Side-chain edits in a minibinder against phosphoserine phosphatase 2

A loop arginine marks this site on phosphoserine phosphatase 2 from Mycobacteriales, offering a binder both a positive charge and a hydrogen bond beside a patch of nonpolar side chains. All structures and binding outcomes here are computed, not measured.

Target sequence: MHLTLMRHGEPIRGDLDALDPGLADGGWAQARRTAPFVLARGVDRLYCSPQRRARETAQVIGDALGLAPIENDGLVEFDHGTPYVHYDDGQASVWRHYDAGDLSPWGLTAEAFHARIRNTIDRLAQHHPGERVLAVCHGGVINAWTCQVLGTPERIQVMDPSYASLHRYDLDGGRWRLQSLNETAPVDLDR

Starting 64-residue binder: MKNKIYEIRFKTKDDPDTFIVVEMELTLKELANLIKQRSEFSDEVEVEITDEDIKELRKLLNKE

This is the structural model for those sequences.
């Protein structure tokens, strides 16, 4: 399987009690700019997290590909079921826990989060041998999977993914490889 | 044990003259595993490291 994990576009701001924000205008634009790049590489299967920001991003990608996104609960962020907090917000105390590898503010252990992501991706690989799979998900999912591919499943963060960024991994001969991280569409192609 | 910030340059298969540049916070173990994965398939990655870390990285790369 050739796996691409895509981070959702920028979600709306200014509603700290929102459990499941959708995309801001900038987030829709990010997804639209990325869609031609995804189409040019080709995708056989399109999945997304059921969280609204991921579903809306996947809708833009799916329209360009002619594929209906398949929701997969195993792709949810560690914040699922809790109020959304933007990482670059002034709410530094909760994000200090994440930066320390501690997911307890969200009611999870890092081990449980890793196990869910591993099970989800292993099942995708079993169902889609040799196929190009794109899954729209979240920064925490991308980071946790990258840590596993790099052989350190005790860690949960290695980089800060941009909105709508693409992260590529190959499974070949039973081994995962990191192909690239944080690929973004060129911003000024039409200018 | 100790994480450092590395500038990682991935060579893309789509355009052999283009690198994707990513800032990653890695342990030397993770960096060694990334290098091993890329070298097994003759793929390139570029990283700048300190002379202090080179000795430890060479040990990790020589282990199977």
């Amino acid at each position: 399987m050739h796996l691409t994990l895509m981070r959702h576009g920028e979600p709306i701001r200014g509603d700290l009690d929102a459990l499941d924000p959708g995309l801001a205008d900038g987030g829709w634009a990010q997804a639209r700019r990325t869609a031609p790049f995804v189409l040019a590489r080709g995708v056989d299967r399109l999945y997304c997290s059921p969280q609204r920001r991921a579903r809306e991003t996947a809708q833009v990608i799916g329209d360009a590909l002619g594929l209906a996104p398949i929701e997969n609960d195993g792709l949810v962020e560690f914040d699922h079921g809790t109020p959304y907090v933007h990482y670059d917000d002034g709410q530094a105390s909760v994000w200090r826990h994440y930066d320390a590898g501690d997911l307890s503010p969200w009611g999870l252990t890092a081990e449980a989060f890793h196990a869910r992501i591993r099970n989800t991706i292993d099942r995708l690989a079993q169902h889609h041998p040799g196929e190009r799979v794109l899954a729209v998900c979240h920064g925490g999912v991308i980071n946790a999977w990258t840590c596993q591919v790099l052989g350190t499943p005790e860690r949960i963060q290695v980089m800060d993914p941009s909105y709508a960024s693409l992260h590529r991994y190959d499974l070949d001969g039973g081994r995962w490889r990191l192909q690239s991280l944080n690929e973004t569409a060129p911003v000024d192609l039409d200018r | 044990m100790k994480n450092k910030i590395y500038e990682i340059r991935f060579k893309t298969k789509d355009d052999p003259d283009t690198f994707i540049v990513v800032e990653m916070e890695l342990t030397l173990k993770e960096l060694a595993n990334l290098i091993k994965q890329r070298s097994e398939f003759s793929d390139e990655v570029e990283v700048e490291i300190t002379d202090e870390d080179i000795k430890e990285l060479r040990k990790l790369l020589n282990k199977e």

The binder's second strand pairs with the backbone of target Val158, while its first helix lies against target Leu150 and Leu178. Below, residues numbered above 100 belong to the target, and the rest to the binder unless stated. Each mutant is made from the current lead, initially the starting design.

1. D14L/L34V/E40Y. Loop residue Asp14 forms a salt bridge with target Arg41; on the helix, Leu34 rests against Leu150 and Leu178, and Glu40 has no steady partner. The modelled interaction gets much weaker, and no reliable pose emerges. Losing the charge pair or shortening the leucine could be responsible.

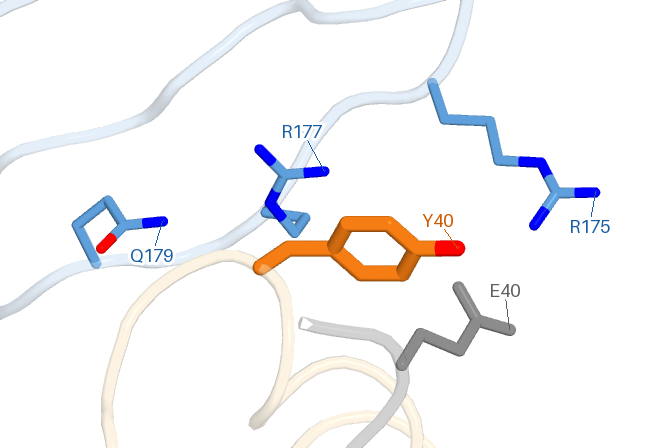
E40Y near target Arg177 and Gln179, with the old side chain gray, the new one orange and target residues blue. In every panel, a dashed line is a polar contact in that particular model; only those that persist from model to model count as bonds in the text.

2. I20K/E23R/M24W/F41Q. On the second strand, Ile20 meets Glu183, Glu23 grazes Val158 and Met159, and Met24 contacts Val158 and Leu181; helical Phe41 leans on Arg177. These edits are predicted to impair binding severely, leaving the binder's placement uncertain. Among several possible causes, tryptophan may be too bulky for the methionine's space.

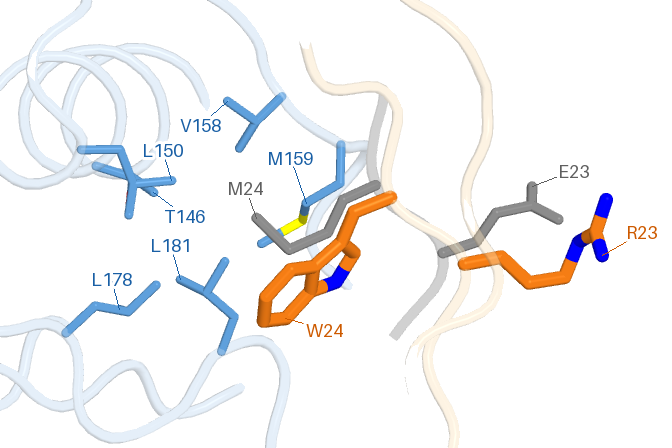
M24W and E23R with target Val158, Met159 and Leu181.

3. F10M/T27I/E30K/F41N. Phe10, on the first strand, covers Leu178 through Ser180, loop residue Thr27 brushes Arg155, and Phe41 contacts Arg177. Helical Glu30 touches Leu150, hydrogen-bonds to Thr152 and forms a salt bridge with Arg155. The modelled interaction gets far weaker, with no dependable pose. Repulsion between Lys30 and Arg155 plausibly contributes, as may losing both aromatic rings.

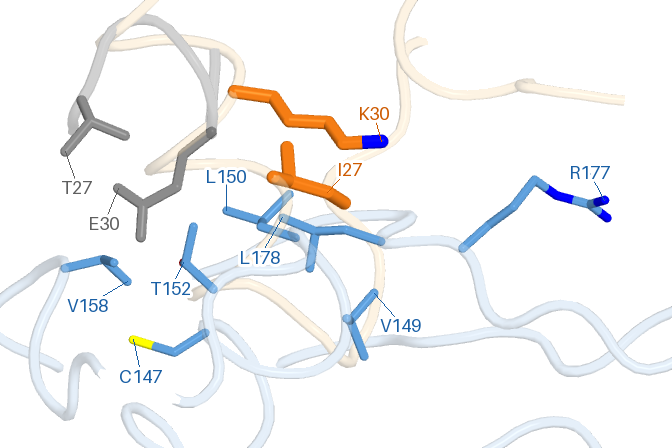
E30K and T27I with target Leu150, Thr152 and Val158.

4. R38I. Arg38 reaches from the helix to hydrogen-bond with the Gln179 backbone. Replacing it is predicted to impair binding, and the binder no longer docks convincingly. Isoleucine's side chain cannot make that bond, which may matter in this background.

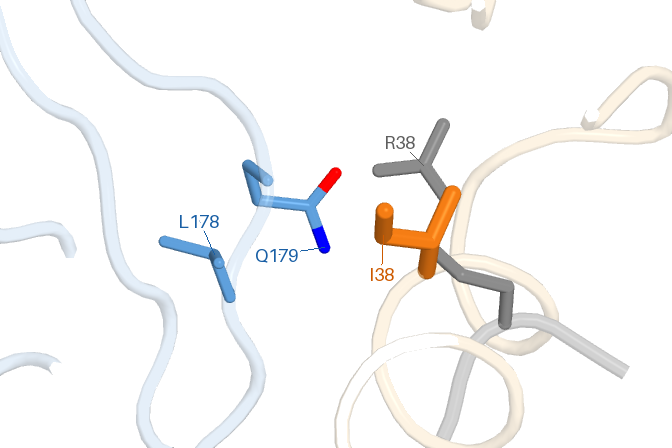
R38I beside target Leu178 and Gln179.

5. N33S. Helical Asn33 hydrogen-bonds to the Leu150 backbone. Predicted binding is essentially unchanged, so the starting design remains the current lead. Serine keeps the bond and also nestles against Leu150, suggesting that a smaller polar group suffices.

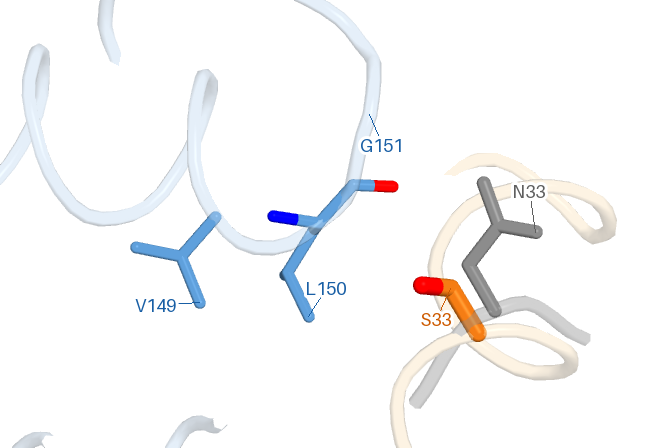
N33S beside target Val149, Leu150 and Gly151.

6. T18Y. Thr18 sits in a loop without a lasting target contact. The modelled interaction gets stronger, and this mutant becomes the current lead. Tyr18 lies against Val187 and Asp188 and hydrogen-bonds to the latter, probably because its ring carries the hydroxyl farther than threonine can. Elsewhere, Lys13 gains a hydrogen bond to the Val187 backbone and a salt bridge with Asp190, while Asp14 releases target Arg41.

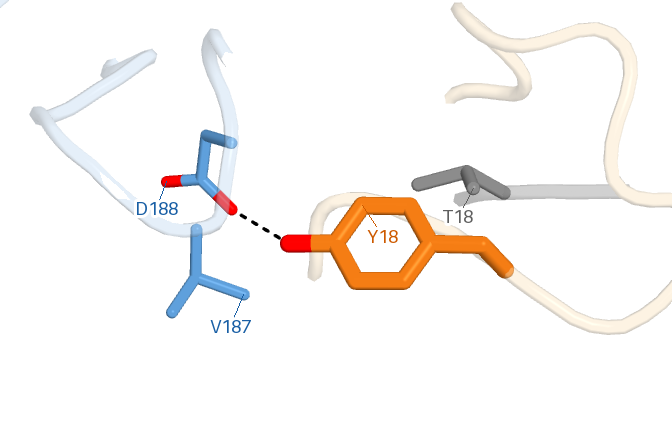
T18Y with target Val187 and Asp188.

7. V22S. Val22, on the second strand, sits against Met159 and Leu181. This single edit is predicted to impair binding greatly, and no pose can be trusted. The likely cause is that small, polar serine cannot cover these nonpolar side chains as valine does.

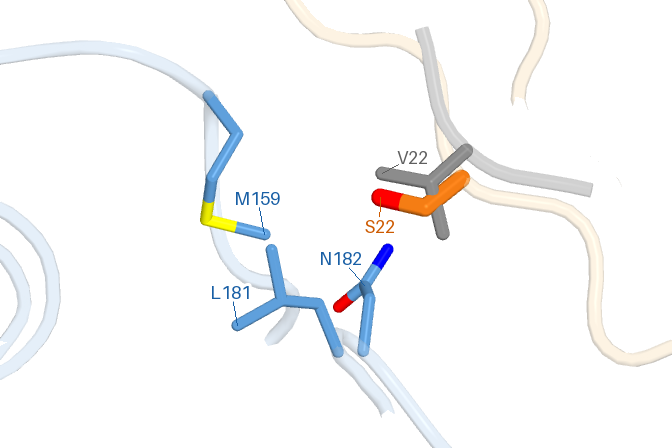
V22S with target Met159, Leu181 and Asn182.

8. N3P/E25S/R38I/K63E. In the loops, Asn3 grazes Arg155 and Lys63 has no steady partner. Glu25 bonds through its backbone to Arg155 and Val158, and Arg38 bonds to the Gln179 backbone. Together the edits are predicted to improve binding, and all four pass into the current lead. Ser25 keeps the backbone bonds, Pro3 and Ile38 only skim Arg155 and Leu178 respectively, and Glu63 stays free. Asp14 gains a salt bridge with Arg168, while Phe10 loses Leu178 and Gln179. The contacts do not clearly explain the gain; the cost of R38I in mutant 4 is apparently absent or offset here.

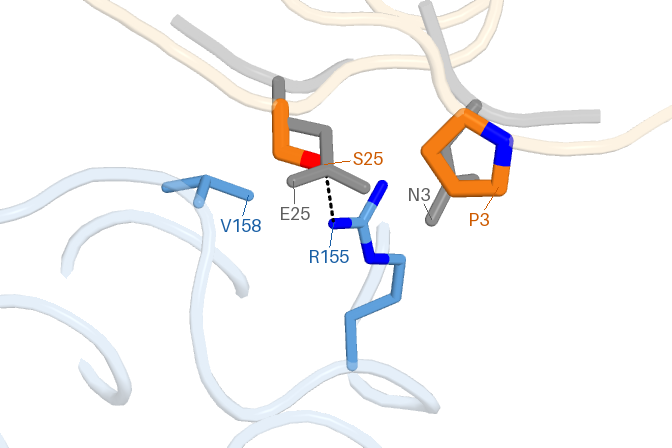
E25S and N3P with target Arg155 and Val158.

9. I20R/E30R/F41I. Ile20 contacts Glu183, Glu30 pairs with Arg155 but lies near the like-charged Glu154, and Phe41 now rests on Leu178 and Gln179. The modelled interaction gets much weaker, with no settled pose. Although both new arginines might find a glutamate nearby, placing Arg30 against Arg155 may outweigh any such benefit.

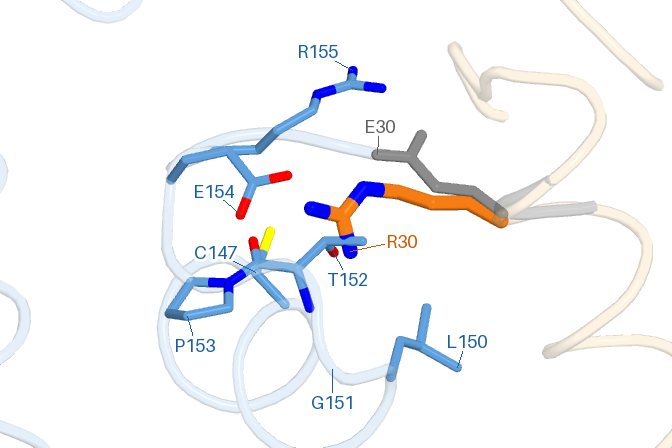
E30R near target Thr152, Glu154 and Arg155.

10. P3Q/Y18W/F19N/V22N. Pro3 skims Arg155, Tyr18 now only brushes Leu189, loop residue Phe19 lacks a steady contact, and Val22 meets Met159 and Asn182. The combination is predicted to impair binding sharply, and its contacts cannot be assigned. A polar residue at position 22 is the leading suspect, given mutant 7.

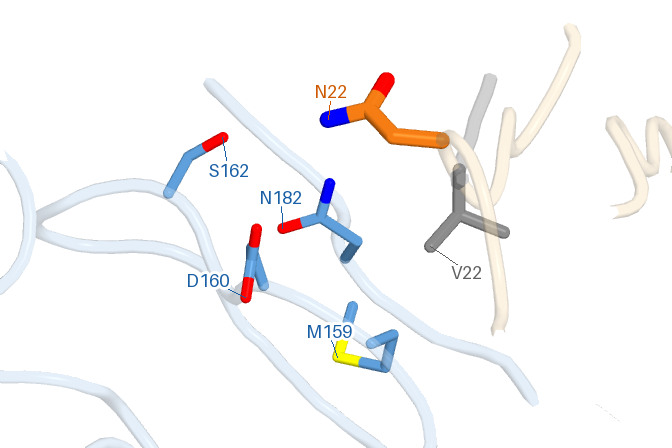
V22N with target Met159 and Asn182.

11. F19E/N33S/S42A. Loop residues Phe19 and Ser42 have no regular partners, and Asn33 bonds to the Leu150 backbone. The modelled interaction gets stronger, and the current lead takes on all three edits. Ser33 behaves as in mutant 5, while Glu19 and Ala42 make no steady contacts. Tyr18 now hydrogen-bonds to the side chain and backbone of Thr184, and Met24 also reaches Met159. Since N33S alone is neutral in the starting design, an indirect effect of the loop edits is plausible but unproven.

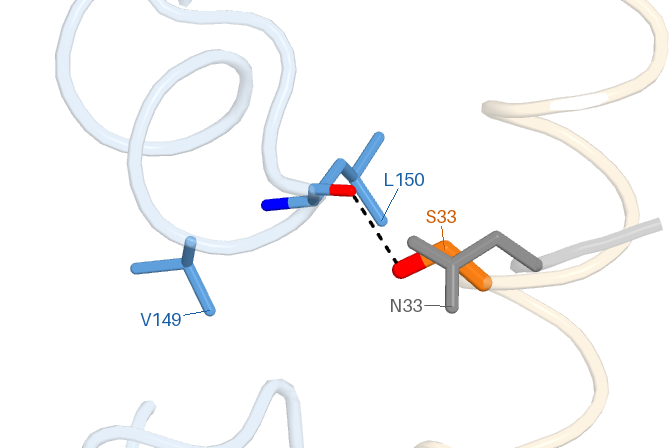
N33S beside target Val149 and Leu150.

12. T12A/E30Q/Q37F. Thr12, on the first strand, lightly touches Arg168 and Ser180, and Glu30 engages Thr152 and Arg155. Helical Gln37 hydrogen-bonds to the backbones of Val149 and Leu178. The modelled interaction gets far weaker, without a credible pose. Glutamine lacks the charge for a salt bridge and phenylalanine cannot link the backbone groups, so either loss could explain this.

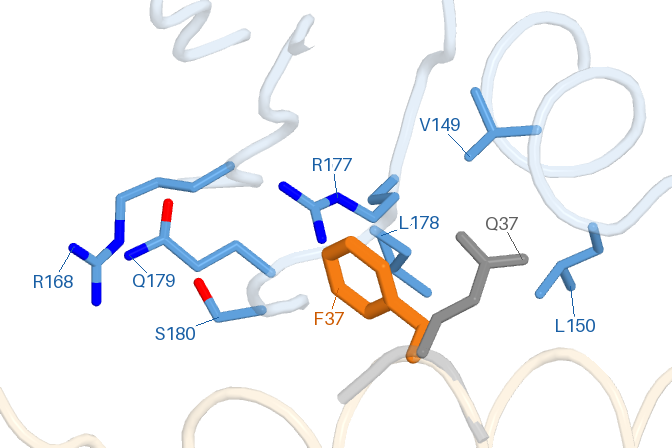
Q37F with target Val149, Leu150 and Leu178.

13. Y18V/V22S/M24G/L34V. Tyr18 contacts Thr184 and Pro186, while Val22, Met24 and Leu34 together cover Leu150, Val158, Met159, Leu178 and Leu181. Shrinking all four is predicted to impair binding heavily, and the binder finds no clear position. Lost nonpolar packing is the probable cause, though V22S alone might be enough.

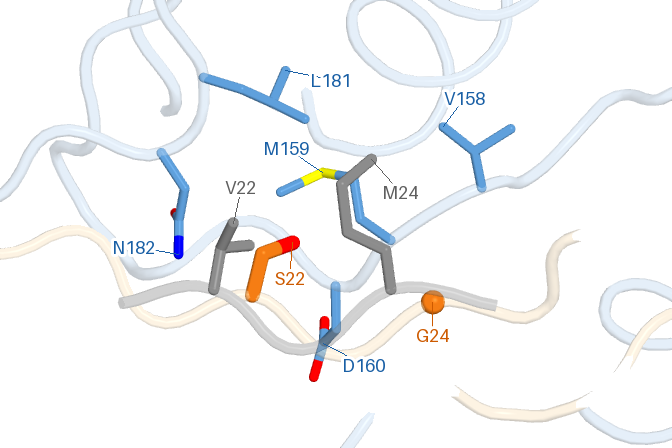
V22S and M24G with target Val158, Met159 and Leu181.

14. I20Q/T27Q/E40A. Ile20 lies against Glu183, Thr27 grazes Arg155, and Glu40 now forms a salt bridge with Arg177. Here the modelled interaction gets much weaker and the pose is unresolved. Removing the bridge may contribute, as may exchanging a strand-favoring isoleucine for flexible, polar glutamine.

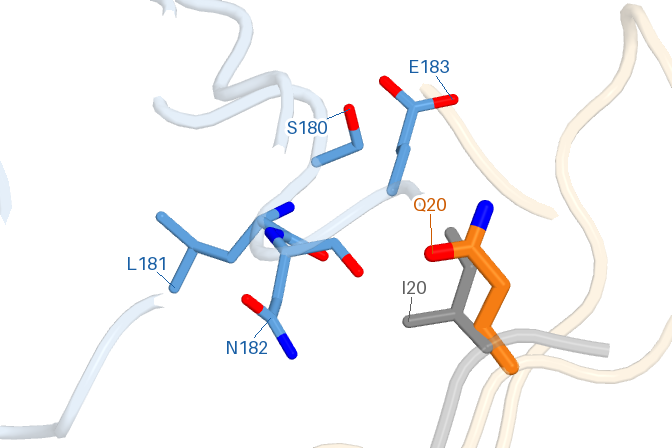
I20Q near target Leu181, Asn182 and Glu183.

15. I5V/M24D/E30Q. Ile5, on the first strand, makes no steady target contact; Met24 covers Val158, Met159 and Leu181, and Glu30 engages Thr152 and Arg155. This set is predicted to impair binding severely, with no reliable placement. Aspartate would put a charge on the nonpolar patch, probably compounding the loss of the Glu30 salt bridge.

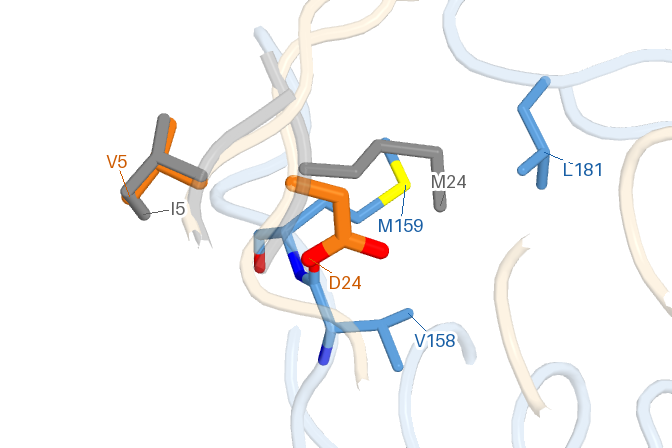
M24D and I5V with target Val158, Met159 and Leu181.

The best design is mutant 11, which carries N3P/T18Y/F19E/E25S/N33S/R38I/S42A/K63E and has a far stronger modelled interaction than the starting binder.

Final sequence: MKPKIYEIRFKTKDDPDYEIVVEMSLTLKELASLIKQISEFADEVEVEITDEDIKELRKLLNEE

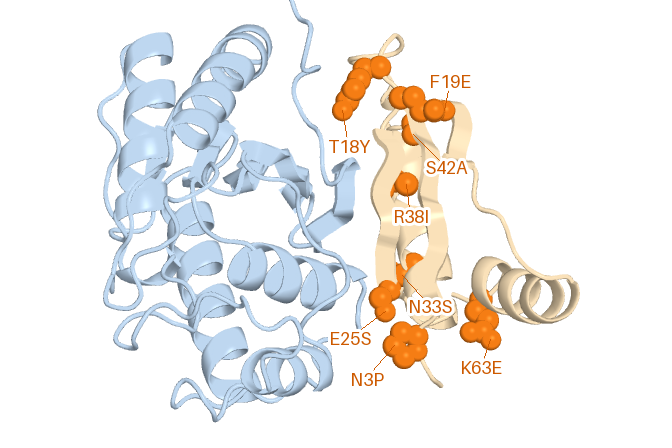
The final complex, with the target pale blue, the binder pale orange and side chains that differ from the start as orange spheres.

The predictions favor a strand that pairs with the Val158 backbone at position 25, where glutamate and serine both serve, and lays nonpolar side chains over Val158, Met159 and Leu181. Val22 has the most direct support; the case for Ile20, Met24, and helical Leu34 and Phe41 rests on contacts and combined edits. Around this core, they favor tyrosine at 18, glutamate at 30 facing Arg155, and side chains that hydrogen-bond to the target backbone: asparagine or serine at 33 and glutamine at 37. Acidic residues at 14 and 40 complement further target arginines. The predictions argue against a polar residue at 22 and, less directly, against a neutral or positive residue at 30, an aromatic one at 37, and a charged, tiny or very bulky one at 24.